# A nanobody on an RrF2 family regulator, substitution by substitution

## The two chains

The target was an RrF2 family transcriptional regulator from a member of the Eubacteriales, and the chain shown may be just one domain of it. Proteins of this family are bacterial DNA-binding regulators.

Target sequence: MQLKQSTDYAIRIVMYLAEKQQIANSEEISTQMCIPQSVVATLAMPLQKAGILTTLRGVGGGFALCRRPEDISLYEIVNLMEGTTRINRCLEPDGFCSRNGVETCKLHRYYQKVQTGVDKAFQEMTIAKLLNDE

The binder was a nanobody, a single antibody domain that reaches its target mostly through three loops, CDR1, CDR2 and CDR3.

Starting binder sequence: EVQLQASGGGLVQAGGSLRLSCAASGSVVGIPTSAWYRQSPGKERELVAKSKPGSTSYADSVKGRFTISNDAAKNTVDLQMNSLKPEDTAVYYCNAEVPTVRNRRVSYDDVWGQGTQVTVSS

Computed backbone of the complex, before any changes:
Amino acid sequence: MQLKQSTDYAIRIVMYLAEKQQIANSEEISTQMCIPQSVVATLAMPLQKAGILTTLRGVGGGFALCRRPEDISLYEIVNLMEGTTRINRCLEPDGFCSRNGVETCKLHRYYQKVQTGVDKAFQEMTIAKLLNDE
Amino acid sequence: EVQLQASGGGLVQAGGSLRLSCAASGSVVGIPTSAWYRQSPGKERELVAKSKPGSTSYADSVKGRFTISNDAAKNTVDLQMNSLKPEDTAVYYCNAEVPTVRNRRVSYDDVWGQGTQVTVSS
Repeated sequence: MQLKQSTDYAIRIVMYLAEKQQIANSEEISTQMCIPQSVVATLAMPLQKAGILTTLRGVGGGFALCRRPEDISLYEIVNLMEGTTRINRCLEPDGFCSRNGVETCKLHRYYQKVQTGVDKAFQEMTIAKLLNDE
Repeated sequence: EVQLQASGGGLVQAGGSLRLSCAASGSVVGIPTSAWYRQSPGKERELVAKSKPGSTSYADSVKGRFTISNDAAKNTVDLQMNSLKPEDTAVYYCNAEVPTVRNRRVSYDDVWGQGTQVTVSS
């Protein structure tokens, strides 16, 4: 699994807002986190729909977190932006396998173990922990 | 300023149902964490249900009978109370941790609503 650039940018936006603890407009976030300004605005939409941040309109408006950094996990952001955290196609809920051997596949069983570890790592890392463990 | 208003209380017979609603007003940016508490005369206020992103929890005495839910579009948090018993009689209070912005700074204020009376007759 390789995280998309948009996932990396989404994490940066959330980290900046969490660290700043103030309203920040897209230009400020763009400059400080090295994200194209139009991309900041685009990524704010799914983050807002997920209830992670909100938009404050008007002069002096911008974006603000609407959840505490300790209540936002990397798992939530990664899953939101990627649609899945599955490391292999055969781990998806439909159990697709081009060999039609998911139920008896020893490699599949090993991938399930690895998947559990990946999911746990993302779930345990909150934005607050990430900012404090630099 | 953010205010919480609880409603939906009343008198109901044992075995009945009620739905409490807690609505936020003012400059609300969301209600990520909310809870319902209750207090009977002569007793301490106790947690009934709590909702956080991705998690809900209930007091043992109401588990299976009460359901907390939220409506992000209306900025409300509801408590569906089924199979009510006389011991559920109490004043119910909603509580939320509400992000607020003052002087461009974000803080998370602990806000309480006024209580709503629930009375369950035998």

Residues are numbered sequentially along each chain, not by an antibody scheme. Both the structures and the effect of each change were computed, read from how favorably a structure prediction model judged the interface; nothing here was measured.

## The site

The target offered a mixed surface. One loop presented Q21, Q22 and I23; T54 lay on a strand, with L56 and G60 in loops nearby. Strand residues A64 and L65 led into a loop holding C66, R67, R68, P69 and D71. So there was some grease, some exposed backbone, two positive arginines and one negative aspartate.

In the starting model, the binder's CDR3 did most of the work. R104 reached the backbone of target G60 and also paired with I23 through its own backbone. V106 paired with Q21 in the same backbone-to-backbone way. Y108 lay against R67 and R68, and E97 formed a salt bridge with R68. From CDR1, V29 touched T54 and P32 touched R67. From CDR2, K52 formed a salt bridge with D71, and P53 sat on R67.

## CDR1 and the middle of CDR3

The opening round took P32 in the binder's CDR1, beside target R67, and made the substitution P32→I. The P32→I form of the binder was predicted to grip the target about as tightly as before, so the start stayed the best design so far. The isoleucine kept R67 and added C66. That extra greasy contact apparently brought little.

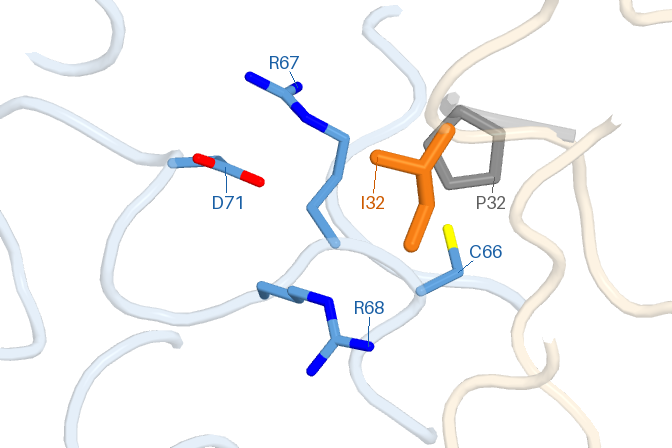
Close-up of the binder's P32→I, old side chain gray and new one orange, with target residues C66, R67, R68 and D71 in blue. Here and below, any dashes link polar atoms that lie close in one sampled model; the text follows the consensus of the predictions, so the two can differ.

Next came CDR3, where the binder's R105 rested on target Q22. The substitution was R105→F. With it in place, the binder was predicted to match the running best, and it was not carried forward. Phenylalanine rested on the same glutamine. Swapping a charged chain for an aromatic one made little difference, which suggests that the charge was not important here.

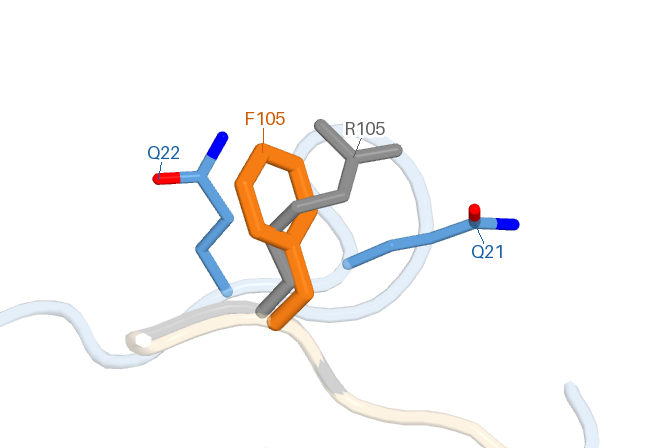
Close-up of the binder's R105→F with target residues Q21 and Q22.

The following round made two substitutions together, V101→F and V106→Y, both in CDR3. The variant's engagement with the target likely remained steady, and the starting design was kept. On paper the contacts grew: F101 held I23 and added L56 and A64, while Y106 kept its backbone pairing with Q21, added A64 and L65, and hydrogen-bonded to the backbone of L17 and L65. Against that, the binder's V29 lost its contact with T54. The contacts alone don't explain why so much new surface brought no predicted gain, and the pair cannot be separated.

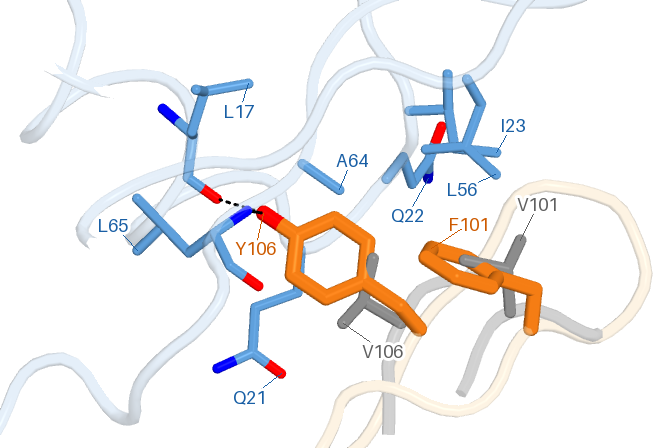
Close-up of the binder's V101→F and V106→Y with target residues L17, Q21, Q22, I23, L56, A64 and L65.

Back in CDR1, V29 sat on target T54, and the substitution was V29→I. Given this change, the binder was expected to bind the target better, and I29 was carried forward. The slightly larger greasy side chain kept T54 and also reached C66, a plausible source of the gain. It came even though the model no longer showed the salt bridge between the binder's K52 and target D71.

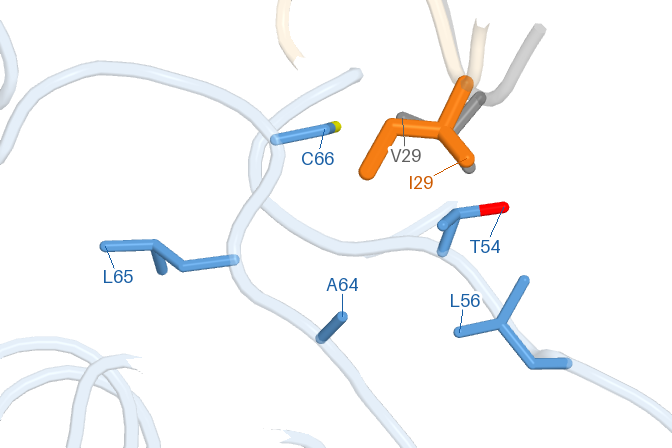
Close-up of the binder's V29→I with target residues T54, L56, A64, L65 and C66.

The next round returned to position 101, this time alone, with V101→M. This form of the binder was predicted to grip the target less tightly, so valine stayed. Methionine still touched I23, and Y108 even gained C66. But R104 lost its side chain's hydrogen bond to the backbone of I23, which may account for some of the drop.

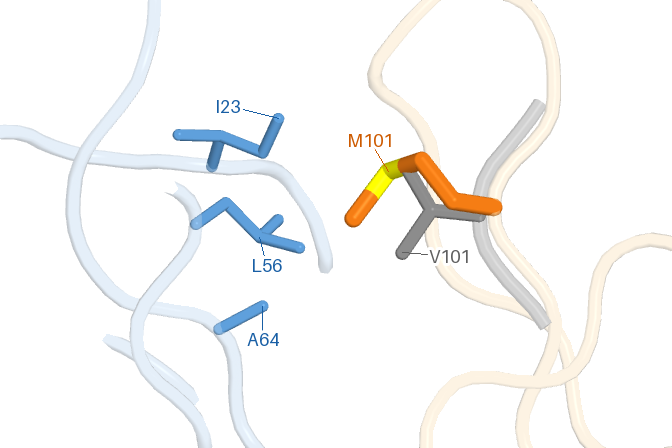
Close-up of the binder's V101→M with target residues I23, L56 and A64.

## CDR2 and the far end of CDR3

Now CDR2 came in. P53→Y was made together with R105→N in CDR3. With both in place, the binder was predicted to match the best design so far, and neither was kept. Y53 held R67 and gained contact and a hydrogen bond with D71; N105 gained a hydrogen bond to Q22. These polar links sat at positions open to water, where such bonds often add little, though a gain from one could also have hidden a loss from the other.

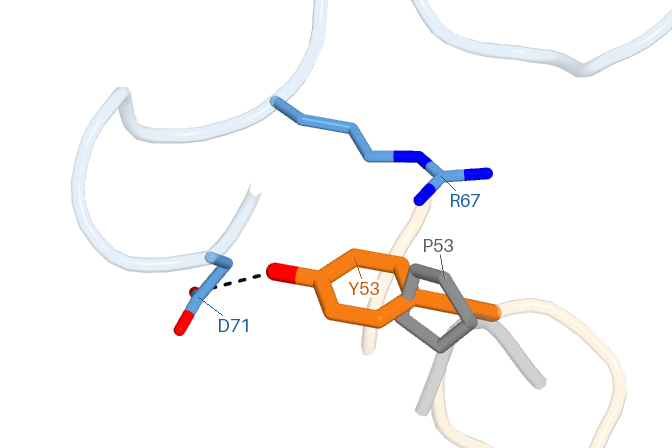
Close-up of the binder's P53→Y with target residues R67 and D71.

Near the end of CDR3, the binder's Y108 lay across target R67 and R68, and the substitution was Y108→W. The variant's engagement with the target likely intensified, and W108 joined I29 in the best design so far. The change gave up tyrosine's hydrogen bond to the backbone of R67, and the residue's own backbone bond to R68 went too. In return, the broader tryptophan covered C66 as well as both arginines. Large aromatic rings sit well against arginine side chains, which probably outweighed the lost bonds.

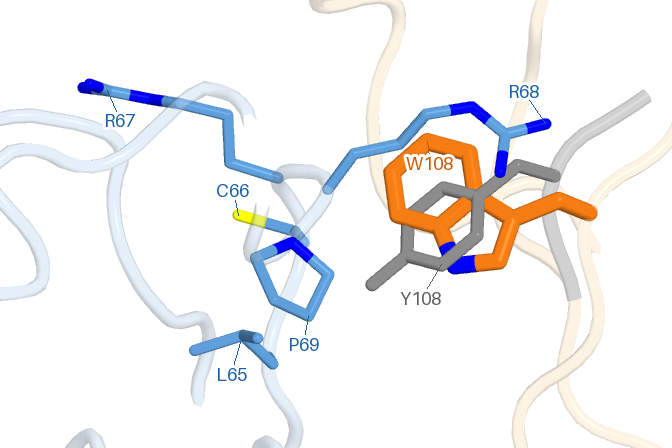
Close-up of the binder's Y108→W with target residues L65, C66, R67, R68 and P69.

## Position 104 and its neighbors

The binder's R104, in the middle of CDR3, had its side chain on I23 and G60, with hydrogen bonds to the backbone of both. The round tested R104→G. Given this substitution, the binder was expected to bind the target far worse, and arginine stayed. The backbone pairing with I23 survived, but everything the side chain had supplied was gone. Small new contacts from V101 to L56 and from R105 to Q22 evidently did not make up for it.

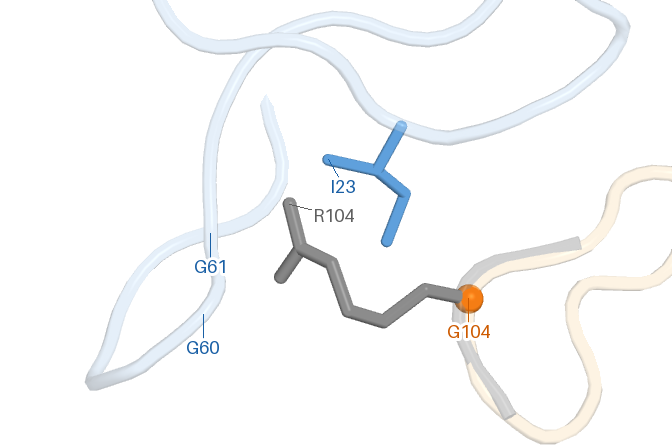
Close-up of the binder's R104→G with target residues I23, G60 and G61.

The same position was then given a greasy chain, R104→L. This form was predicted to grip the target less tightly, and it was dropped. Leucine kept the backbone pairing and touched G60, but it cannot hydrogen-bond through its side chain, so arginine's links to the target backbone were lost.

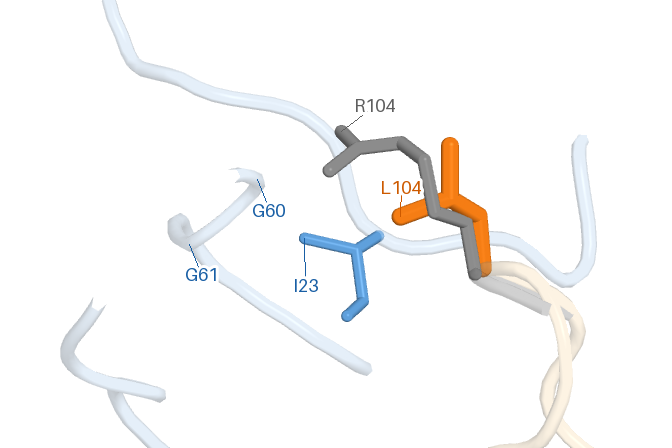
Close-up of the binder's R104→L with target residues I23, G60 and G61.

Two substitutions followed together: P32→R in CDR1 and V106→I in CDR3. With them in place, the binder was predicted to underperform the running best, which stood unchanged. R32 touched G51, C66 and R67; I106 kept its contacts and added A64. Bringing a positive arginine up to the target's positive R67 may have hurt, but the round does not show which change was responsible.

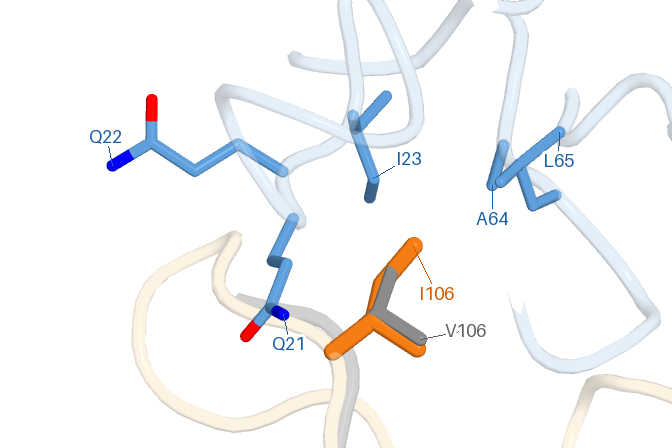
Close-up of the binder's V106→I with target residues Q21, Q22, I23, A64 and L65.

Another pair came next, I29→T in CDR1 and R104→Y in CDR3. The variant's engagement with the target likely faded, and by a large margin, so both were rejected. The model gave no placement of this variant reliable enough to read contacts from. Threonine is smaller and more polar than isoleucine, and tyrosine lacks arginine's charge, but the blame cannot be divided.

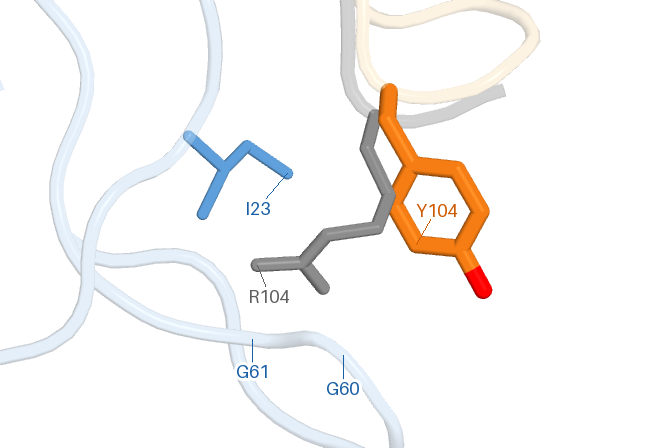
Close-up of the binder's R104→Y with target residues I23, G60 and G61.

Position 104 was then tested alone with a large aromatic, R104→W. Given this substitution, the binder was expected to bind the target worse, and R104 remained. Tryptophan still covered I23 and G60 and kept the backbone pairing. What disappeared was the side chain's hydrogen bonding to the target backbone, which suggests that bulk alone could not replace it.

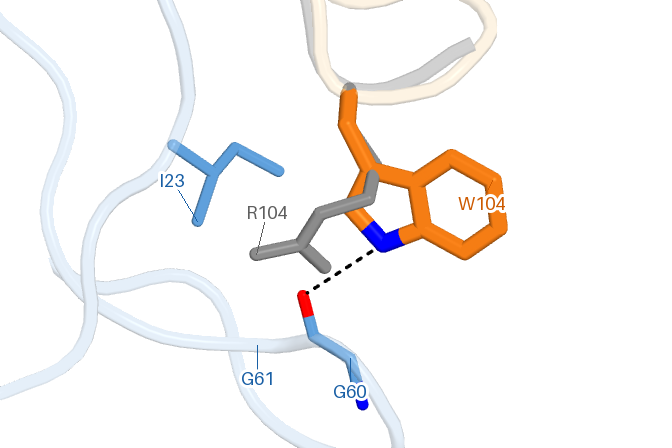
Close-up of the binder's R104→W with target residues I23, G60 and G61.

## Around C66, R67 and D71

At the binder's position 108, now tryptophan against C66, R67 and R68, the substitution was W108→K. This form was predicted to grip the target far less tightly, and W108 stayed. Again the model offered no dependable placement. A likely reason is that lysine gives up the aromatic surface and brings a positive charge to a patch with two arginines.

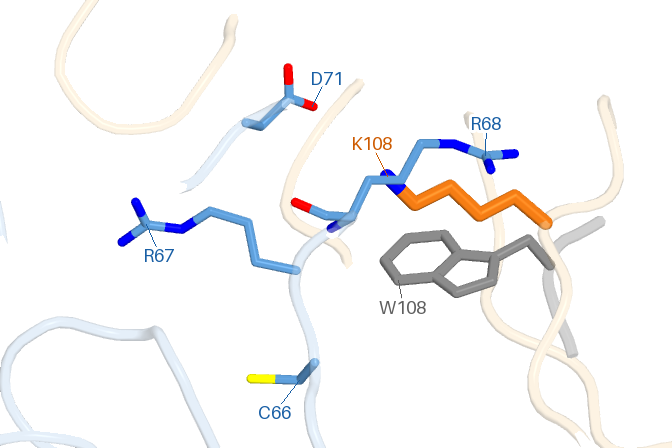
Close-up of the binder's W108→K, laid onto the earlier design's pose, with target residues C66, R67, R68 and D71.

The next round paired P53→H in CDR2 with P99→A in CDR3. With both in place, the binder was predicted to outperform the running best, and both were carried forward. H53 kept R67 and added D71, while A99 stayed on C66. W108 also gained P69 and a hydrogen bond to the backbone of C66. Histidine's polar ring suits a spot beside an aspartate, but the two changes were never tested apart, so the credit is shared.

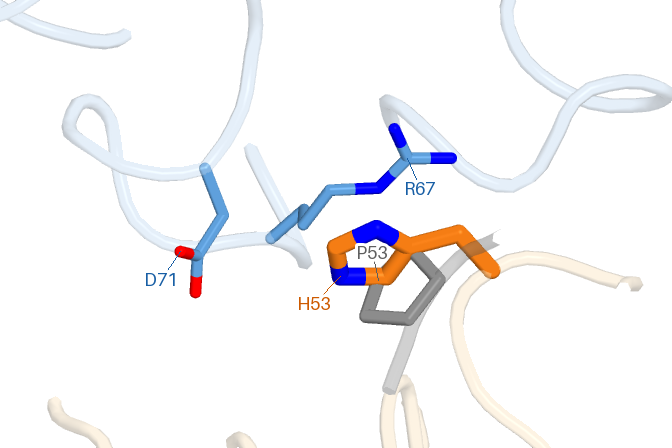
Close-up of the binder's P53→H with target residues R67 and D71.

Then position 32 was given a large aromatic, P32→W. The variant's engagement with the target likely faded, and proline was kept. W32 made more contacts of its own, with G51, C66 and R67, plus a hydrogen bond to the backbone of C66. Meanwhile I29 lost C66 and H53 lost D71, so the bulky ring may have disturbed its neighbors.

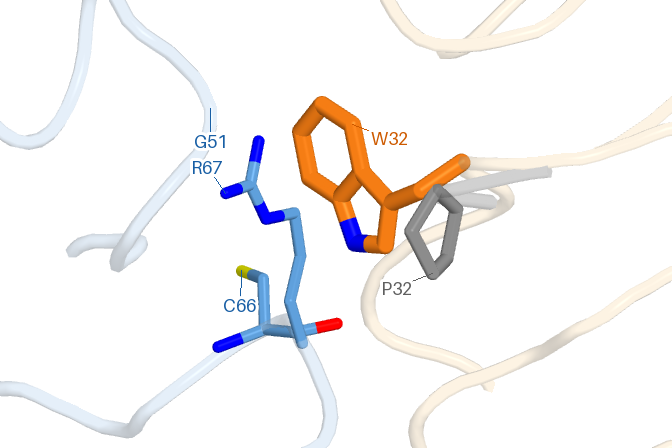
Close-up of the binder's P32→W with target residues G51, C66 and R67.

That was the last round. The overall best was the design carrying V29→I, Y108→W, P53→H and P99→A, predicted to be far better than the start, though its modelled interface was only moderately confident.

Final binder sequence: EVQLQASGGGLVQAGGSLRLSCAASGSVIGIPTSAWYRQSPGKERELVAKSKHGSTSYADSVKGRFTISNDAAKNTVDLQMNSLKPEDTAVYYCNAEVATVRNRRVSWDDVWGQGTQVTVSS

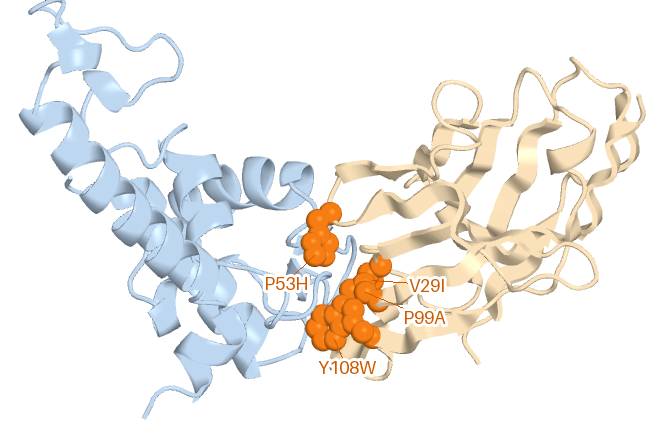
The whole final complex, target pale blue and binder pale orange, with the side chains that differ from the start shown as orange spheres.

## What this target wants from a binder

The predictions favored arginine at the binder's position 104 most consistently. Glycine, leucine and tryptophan each lost out alone, although all three kept the backbone pairing with I23. The site seems to want a long, hydrogen-bonding side chain that reaches the exposed backbone of I23 and G60.

Position 108 called for a broad aromatic over C66, R67 and R68: tryptophan was favored over tyrosine, and lysine was strongly disfavored. Position 29 favored a greasy, branched side chain against T54 and C66, with isoleucine ahead of valine. Threonine there was tried only alongside a change at 104, so its own effect is unknown.

Position 32 was best left small. Isoleucine was tolerated, tryptophan was not, and arginine appeared only in a losing pair. Valine at 101 was preferred to methionine, while 105 tolerated quite different side chains. At 53 and 99, histidine and alanine were favored as a pair, and neither can claim the gain alone.

Things to avoid, then, are giving up the side-chain hydrogen bonds at 104, placing positive charge against the target's R67 and R68, and counting contacts as if each were a gain. Several variants touched more of the target and were still predicted to do no better, or to do worse.